The target was a bacterial superoxide dismutase: MKILAYDNFKPGVTLDDLRPYLRDEVSNVWRLWKAGIVRENYARADVGGVIIVFELDSVEQAMRYTDDFPLSKAGLLEWHFIAFDAPLPLEFLFDPSVDIAKPWDRTAA

The starting binder was a nanobody, numbered sequentially along its chain: QLQLVESGGGLVQAGGSMRLSCAASRNIAFPEVGWHRQAPGKQRELVAKIFGNNTTYADSVKGRFTISRDNTKNTVYLQMNSLKVEDTAVYYCAATDMITLETYWGQGTQVTVSS

Predicted starting complex, target first:
């Protein structure tokens, strides 16, 4: 299951507040990426913050990983989560036994 | 390599208004960006900065100056109202990368406030 996680800085946070934690923050993201837990990591273009795509079993698991980030422990971030998956596997277009016009259950996968 | 180019400076009468612009060579939503100024014989000082949605102003400019950012144009603005002779300085755009902590500076633009 995929979880979209994105953050923003709490009110009043400056770059100077982040300085003590930045190396360990980046190191933690790399460690999770190497482990296959973080699939994608981006900077937000709308505000200061990041986007992380997790490969995990639940939002609760994703929350535990983001809570363990140095910036999160320091109380500097707000995190938001959206669980997502493919709405319909595209191979169904080629399966004559599947009626794509009928509703599917997004939670059955 | 982030490059910054200031514009909009010049001569203005006290009580007047002026807007400075800083064009960045890439997206600036992520770094801390802001304006500093240096008057003759003085140290460079922070005027205003933006980090995420958080703004910070020097006490000497609060209520008169407003920093803003247009991320679609990679541009930072400084709106300066109720200008005083004491605001006369070279104004520099600055951006500090969040990861490397390197600070990139523009070449500066002169603002001169006449009485």
């Amino acid at each position: 299951m995929k979880i979209l996680a994105y953050d923003n800085f709490k009110p009043g946070v400056t770059l100077d507040d982040l300085r003590p934690y930045l190396r360990d923050e980046v190191s933690n993201v790399w460690r999770l990426w190497k482990a296959g837990i973080v699939r994608e990591n981006y900077a937000r273009a709308d505000v200061g913050g990041v986007i992380i795509v997790f490969e995990l079993d639940s939002v609760e698991q994703a929350m535990r990983y983001t809570d363990d980030f140095p910036l999160s422990k320091a109380g500097l971030l707000e995190w938001h989560f959206i669980a997502f998956d493919a709405p319909l596997p595209l191979e169904f277009l080629f399966d004559p036994s599947v009626d794509i016009a009928k509703p599917w259950d997004r939670t059955a996968a | 390599q982030l490059q910054l180019v200031e514009s909009g400076g010049g001569l203005v009468q006290a009580g007047g208004s002026m807007r400075l612009s800083c064009a960045a060579s890439r997206n600036i939503a992520f770094p801390e960006v802001g304006w500093h100024r240096q008057a003759p014989g003085k140290q460079r000082e922070l005027v205003a900065k933006i980090f995420g949605n958080n703004t910070t102003y020097a006490d000497s400019v609060k209520g008169r100056f407003t920093i803003s950012r247009d991320n679609t144009k990679n541009t930072v603005y400084l709106q300066m109202n109720s200008l005083k002779v004491e605001d006369t300085a070279v104004y520099y755009c600055a951006a500090t990368d969040m990861i490397t902590l390197e600070t990139y500076w523009g070449q500066g633009t002169q603002v001169t406030v006449s009485s």

All structures and binding effects described here were predicted, and none was measured.

The first variant was Phe30→Leu + Asn54→Gln + Thr56→Val. In CDR1, Phe30 lay against target Ala43, Gly49 and Val50; in CDR2, Asn54 hydrogen-bonded to the target backbone at Lys10, Gly12 and Val13, and Thr56 grazed target Thr14. With these replacements, predicted binding appeared diminished relative to the start. No reliable pose emerged, and the cause could not be isolated.

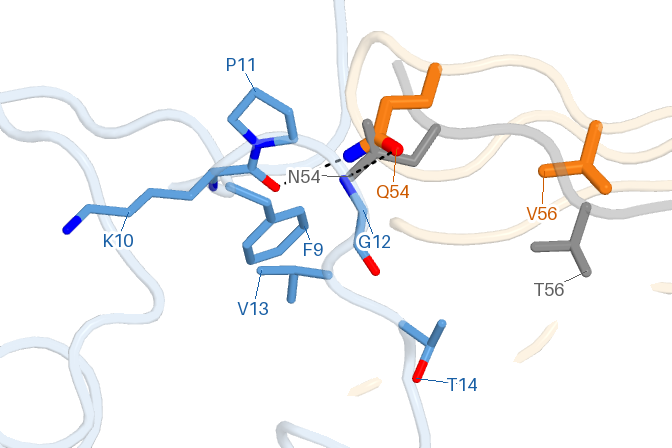
Asn54→Gln and Thr56→Val near target Phe9 to Thr14, with old side chains gray, new ones orange and target residues blue. The close-ups each come from a single predicted structure, whose polar contacts are dashed; the text counts only contacts that most of the models share.

Ala29→Gly + Met98→Phe + Ile99→Thr altered CDR1 packing on target Ala45 and Val47, and CDR3 packing on target Phe9, Leu15, Leu18 and Val26. The computed result was a probable wash. Gly29 kept only its backbone bond to target Gly48, Phe98 met target Leu15 and Leu22, and Thr99 made no stable contact. A new bond from binder Asn53 to the target Phe9 backbone may have offset lost packing.

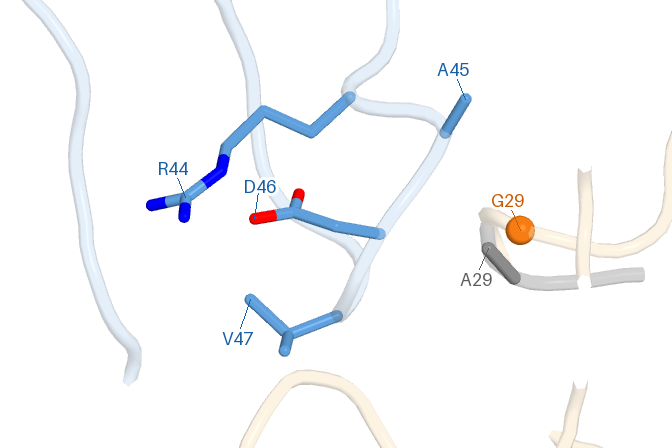
Ala29→Gly beside target Arg44 to Val47.

Ile99→Asn alone replaced the side chain touching target Val26. It seemed binding-neutral in the model. Asn99 found no lasting partner, suggesting that this hydrophobic contact contributed little.

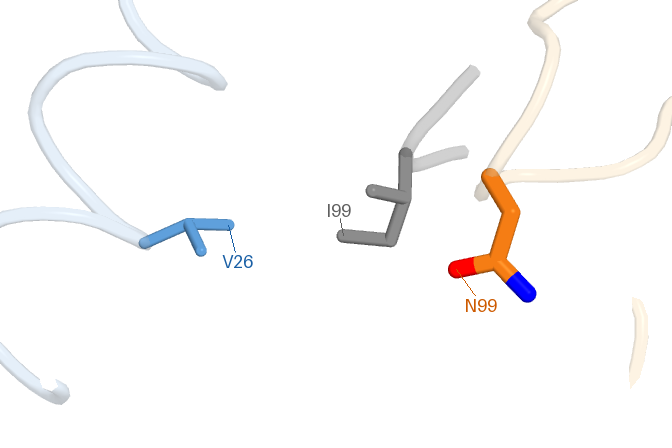
Ile99→Asn beside target Val26.

Asn54→Tyr exchanged the amide bonded to the target's Lys10 to Val13 loop for a ring. The binder was now predicted to bind less readily and could not be placed reliably. Tyrosine probably could not reproduce the compact amide's backbone hydrogen bonds.

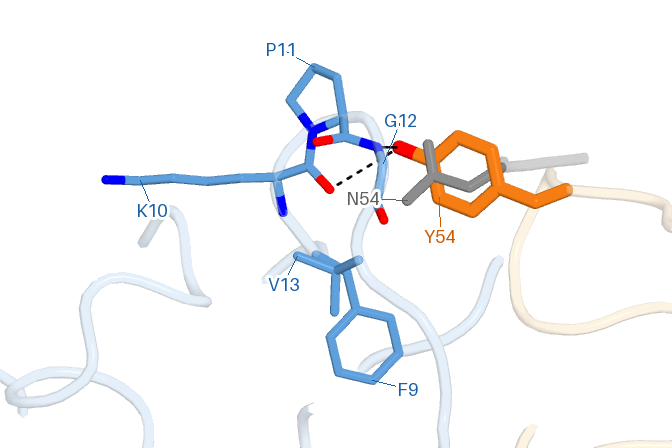
Asn54→Tyr beside target Phe9 to Val13.

Asn27→Gly + Phe51→Arg + Thr56→Gln changed two residues that grazed target Ala45 and Thr14, along with CDR2's Phe51, which covered target Phe9, Val13, Thr14, Leu15 and Leu18. This probably left the modelled binder binding less tightly. No dependable pose resulted, although a charge on that largely nonpolar patch was a plausible liability.

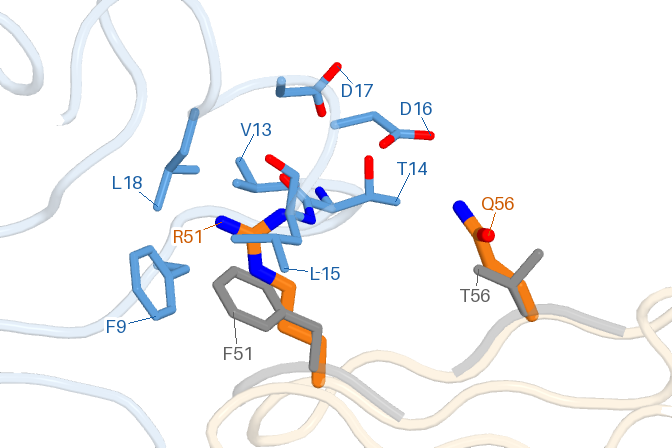
Phe51→Arg and Thr56→Gln laid onto the earlier pose, near target Phe9 and Val13 to Leu18.

Leu101→Ser shortened a CDR3 residue resting on target Arg19 and Leu22. For this variant, predicted affinity held steady, and the start remained the running best. Ser101 hydrogen-bonded to target Arg19, perhaps compensating for the lost packing.

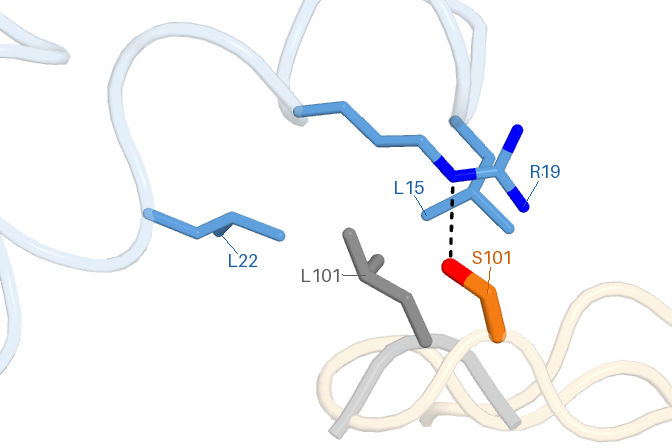
Leu101→Ser with target Leu15, Arg19 and Leu22.

Asn53→His changed a CDR2 residue lying against target Val47. In its presence, predicted binding appeared enhanced, and the variant became the running best. His53 touched the same valine; its ring may have fitted better, but the contacts did not explain the gain.

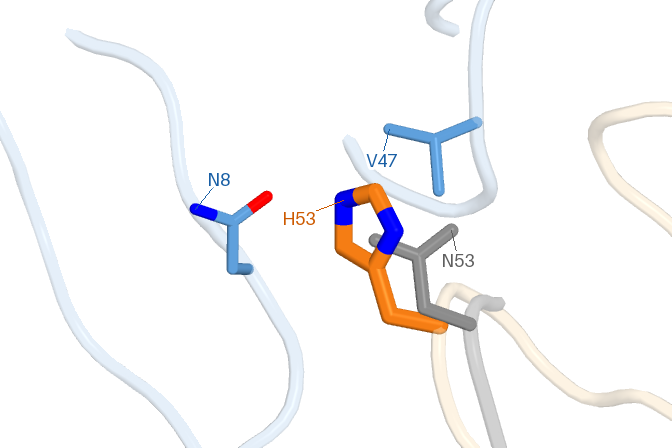
Asn53→His with target Asn8 and Val47.

Glu32→Ser + Phe51→Tyr + His53→Gln altered CDR1's hydrogen bond to the target Leu15 backbone, the ring on the nonpolar patch, and the contact with target Val47. The prediction was a probable large impairment, without a trustworthy pose. Losing the glutamate's reach or burying a tyrosine hydroxyl could have contributed.

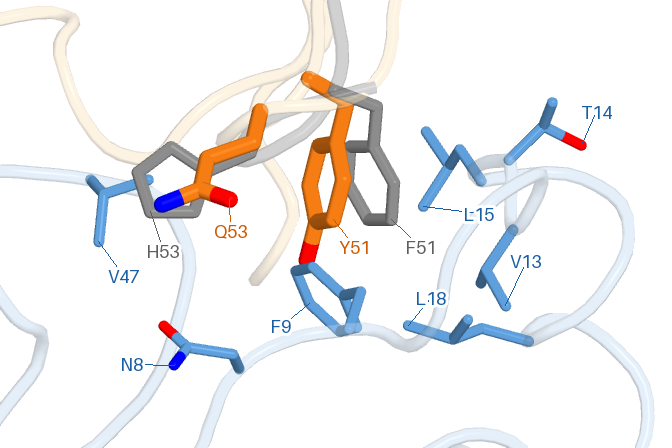
Phe51→Tyr and His53→Gln laid onto the earlier pose, near target Phe9, Leu15 and Val47.

Ala29→Leu enlarged a residue that fitted against target Ala45 to Val47 and shared a backbone bond with target Gly48. It seemed to hurt predicted binding. Of those partners Leu29 kept only Ala45, and binder Glu32 lost its hydrogen bond, suggesting that the bulk displaced CDR1.

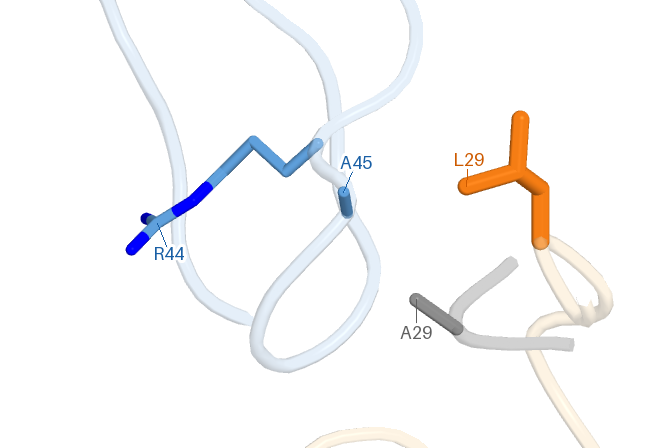
Ala29→Leu near target Arg44 and Ala45, with the old binder laid onto the new pose.

Phe51→Val removed the ring spanning target Phe9, Val13 to Leu15, and Leu18. The binder was now expected to bind far less readily, and its placement was uncertain. Short, β-branched valine probably failed to reach the patch.

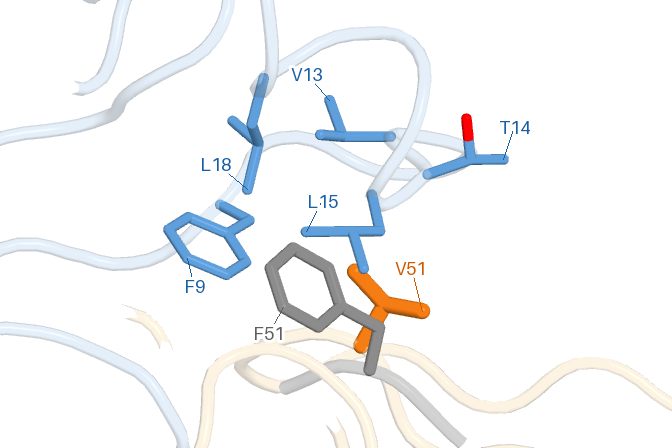
Phe51→Val with target Phe9, Val13 to Leu15, and Leu18.

Phe51→Leu replaced the same ring with a longer aliphatic side chain than valine. This probably left the modelled binder binding more tightly, and it became the running best. Leu51 retained target Phe9, Val13 and Thr14 but gave up Leu15 and Leu18, so fit apparently mattered more than coverage.

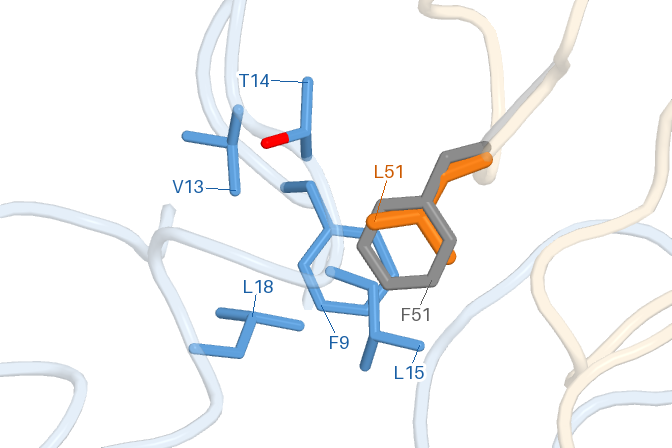
Phe51→Leu with target Phe9, Val13 to Leu15, and Leu18.

Gly52→Asn + Met98→Tyr + Thr103→Glu came next. CDR2's Gly52 had skimmed target Phe9, Val47 and Gly48, Met98 touched target Leu15, and CDR3's Thr103 had no stable partner. For this variant, predicted affinity declined sharply. Asn52 packed against the glycine's neighbours and bonded to the target Gly48 backbone, Tyr98 added target Leu22, and Glu103 stayed free. CDR1 lost packing on target Ala45 and Val47, possibly because the bulkier tyrosine shifted the binder.

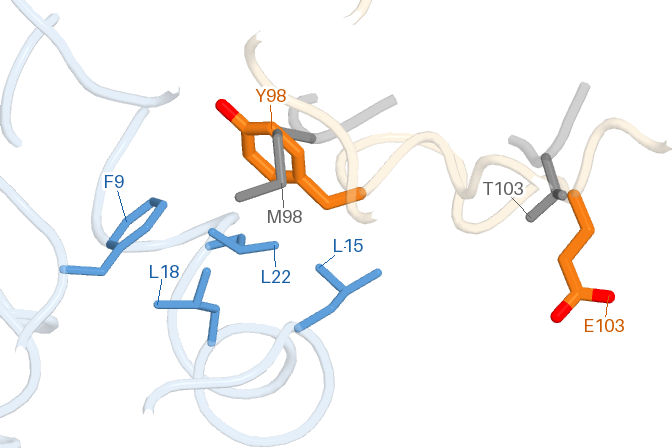
Met98→Tyr and Thr103→Glu with target Phe9, Leu15, Leu18 and Leu22.

Phe30→Gln + His53→Tyr + Thr56→Asn changed the ring on target Ala43, Gly49 and Val50, plus the residues beside target Val47 and Thr14. With these replacements, predicted binding appeared enhanced, and all three were carried forward. Gln30 hydrogen-bonded to the target backbone at Arg44, Val47 and Gly49, while the other two positions kept their contacts. Satisfying that exposed backbone was the likeliest explanation, though no variant isolated it.

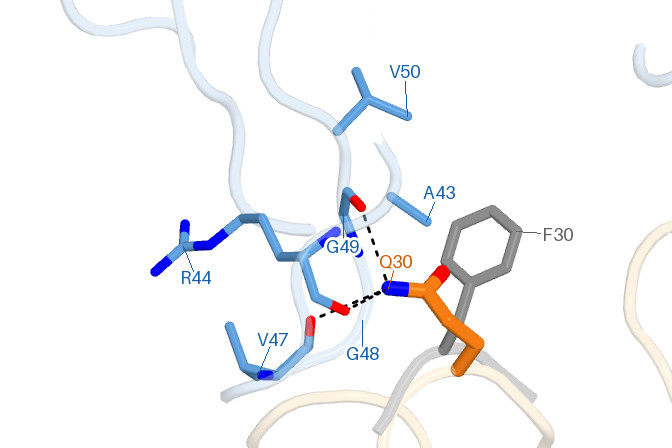
Phe30→Gln with target Ala43, Arg44 and Val47 to Val50.

Pro31→Phe + Gly52→Asn + Tyr53→His involved a CDR1 proline without stable contacts, the glycine skimming target Phe9, Val47 and Gly48, and the ring on that valine. The computed result was a probable improvement, giving a new running best. Asn52 packed into the glycine's space and bonded to target Asn8 and the Gly48 backbone, while binder Lys49 gained a salt bridge to target Asp16. Phe31 stayed free and His53 only brushed the valine. The new polar contacts plausibly helped, but Asn52 had fared poorly with different companions.

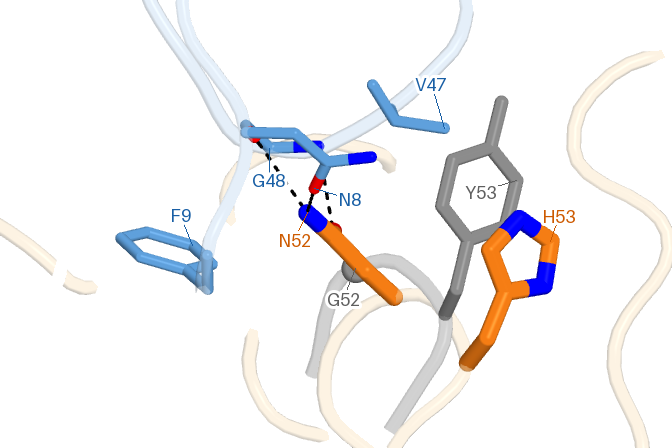
Gly52→Asn and Tyr53→His with target Asn8, Phe9, Val47 and Gly48.

Leu51→Phe restored the original ring where leucine touched target Phe9 and Thr14. It seemed to hurt predicted binding. Phe51 reached target Leu18, but binder Glu32 lost its hydrogen bond and Lys49 its salt bridge, suggesting that the ring disturbed its polar neighbours.

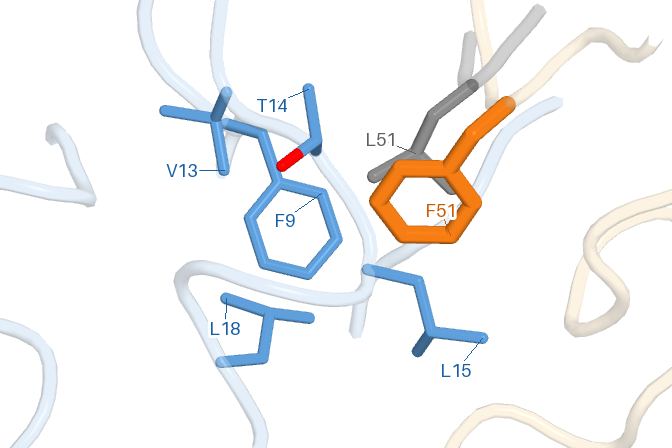
Leu51→Phe with target Phe9, Val13 to Leu15, and Leu18.

Gln30→Tyr replaced the amide bonded to the target backbone at Arg44, Val47 and Gly49. The binder was now predicted to bind far less readily. Tyr30 still packed there but kept only the Gly49 bond, and binder Asn27 and Asn52 lost bonds to target Ala45 and Asn8, respectively. Packing apparently could not substitute for the amide's network.

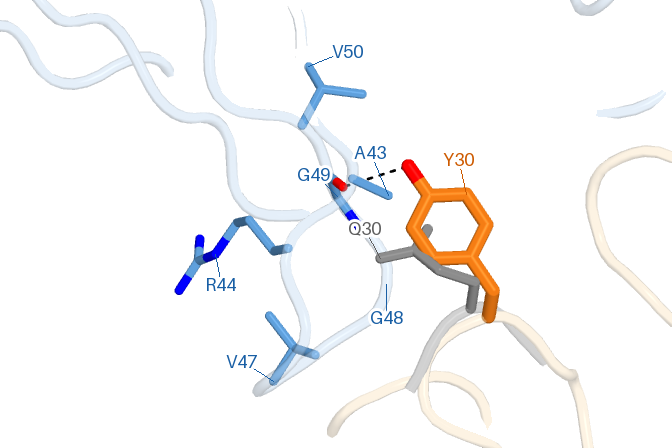
Gln30→Tyr with target Ala43, Arg44 and Val47 to Val50.

Ala29→Val + Gln30→Ile + Met98→Phe changed two residues bonded to the target's Arg44 to Gly49 loop and the methionine on target Phe9, Leu15 and Gly48. This probably left the modelled binder binding much less tightly. Val29 lost the backbone bond, Ile30 had no stable contact, and Phe98 left target Leu15. Framework Asn71 also released the target Asp46 backbone, consistent with branched nonpolar side chains disrupting bonding along this loop.

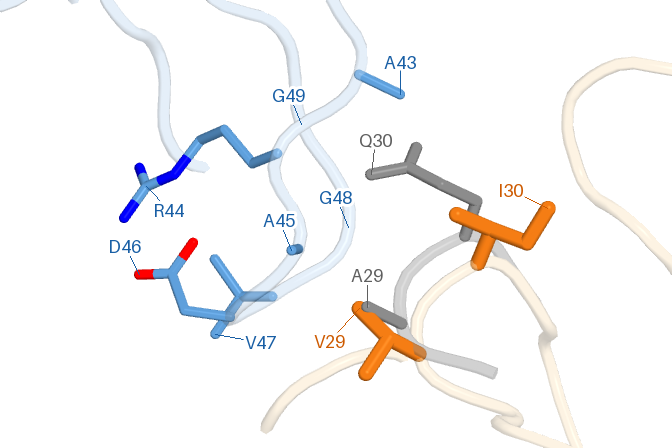
Ala29→Val and Gln30→Ile along target Ala43 to Gly49.

Ala29→Ser + Asn54→Tyr + Met98→Tyr altered the alanine on target Ala45 and Val47, the amide on the target's Lys10 to Val13 loop, and the same methionine. For this variant, predicted affinity declined steeply. Ser29 and Tyr98 gained bonds to the target backbone, but Tyr54 merely packed, and binder Asn52 released target Asn8. Losing the Asn54 bonds probably contributed, since that replacement had also been unfavorable alone.

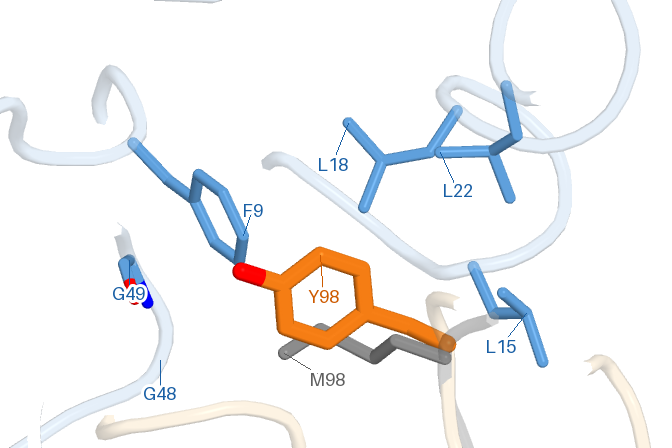
Met98→Tyr with target Phe9, Leu15, Leu18, Leu22, Gly48 and Gly49.

Asn27→Asp + Leu51→Phe + Asn52→Asp changed the leucine on target Phe9 and Thr14 and two amides, one bonded to target Ala45 and the other to target Asn8 and Gly48. In their presence, predicted binding appeared greatly diminished. Asp27 lost its bond, Asp52 lost target Asn8 and Val47, and Phe51 spread across the nonpolar patch again. Aspartate's side chain cannot donate hydrogen bonds, which may have compounded the ring's earlier cost.

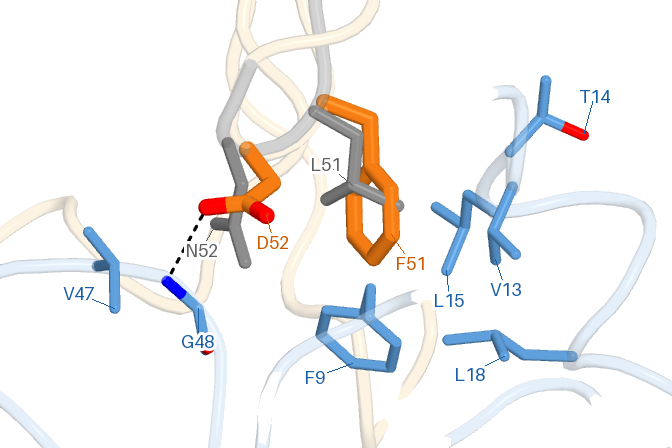
Leu51→Phe and Asn52→Asp with target Phe9, Leu15, Val47 and Gly48.

The best design overall carried Phe30→Gln + Pro31→Phe + Phe51→Leu + Gly52→Asn + Asn53→His. It had a confidently modelled interface and was predicted to bind far better than the start.

Its sequence was: QLQLVESGGGLVQAGGSMRLSCAASRNIAQFEVGWHRQAPGKQRELVAKILNHNTNYADSVKGRFTISRDNTKNTVYLQMNSLKVEDTAVYYCAATDMITLETYWGQGTQVTVSS

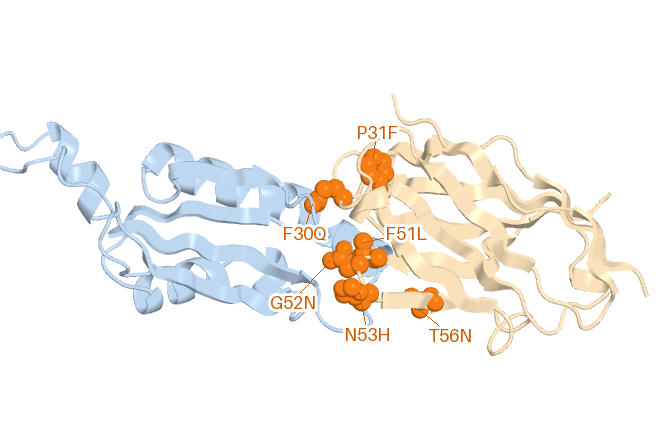
The final complex, with the target pale blue, the binder pale orange and side chains differing from the start as orange spheres.

Overall, the predictions favored a binder that offered amides to the backbone of two target loops: Gln30 and Asn52, supported by Asn27 and Asn71, for target Arg44 to Gly49, and Asn54 for target Lys10 to Val13. They also favored a small residue at binder position 29, histidine over asparagine at 53, and a medium-sized hydrophobe at 51, where leucine surpassed both phenylalanine and valine. Binder Glu32, Lys49 and Met98 completed the interface around target Leu15 and Asp16, whereas positions 99 and 101 tolerated polar replacements. The predictions disfavored leucine at 29 and tyrosine in place of Gln30 or Asn54. Arginine or tyrosine at 51, aspartate at 27 or 52, and tyrosine at 98 also looked worth avoiding, although these were tested only in combination.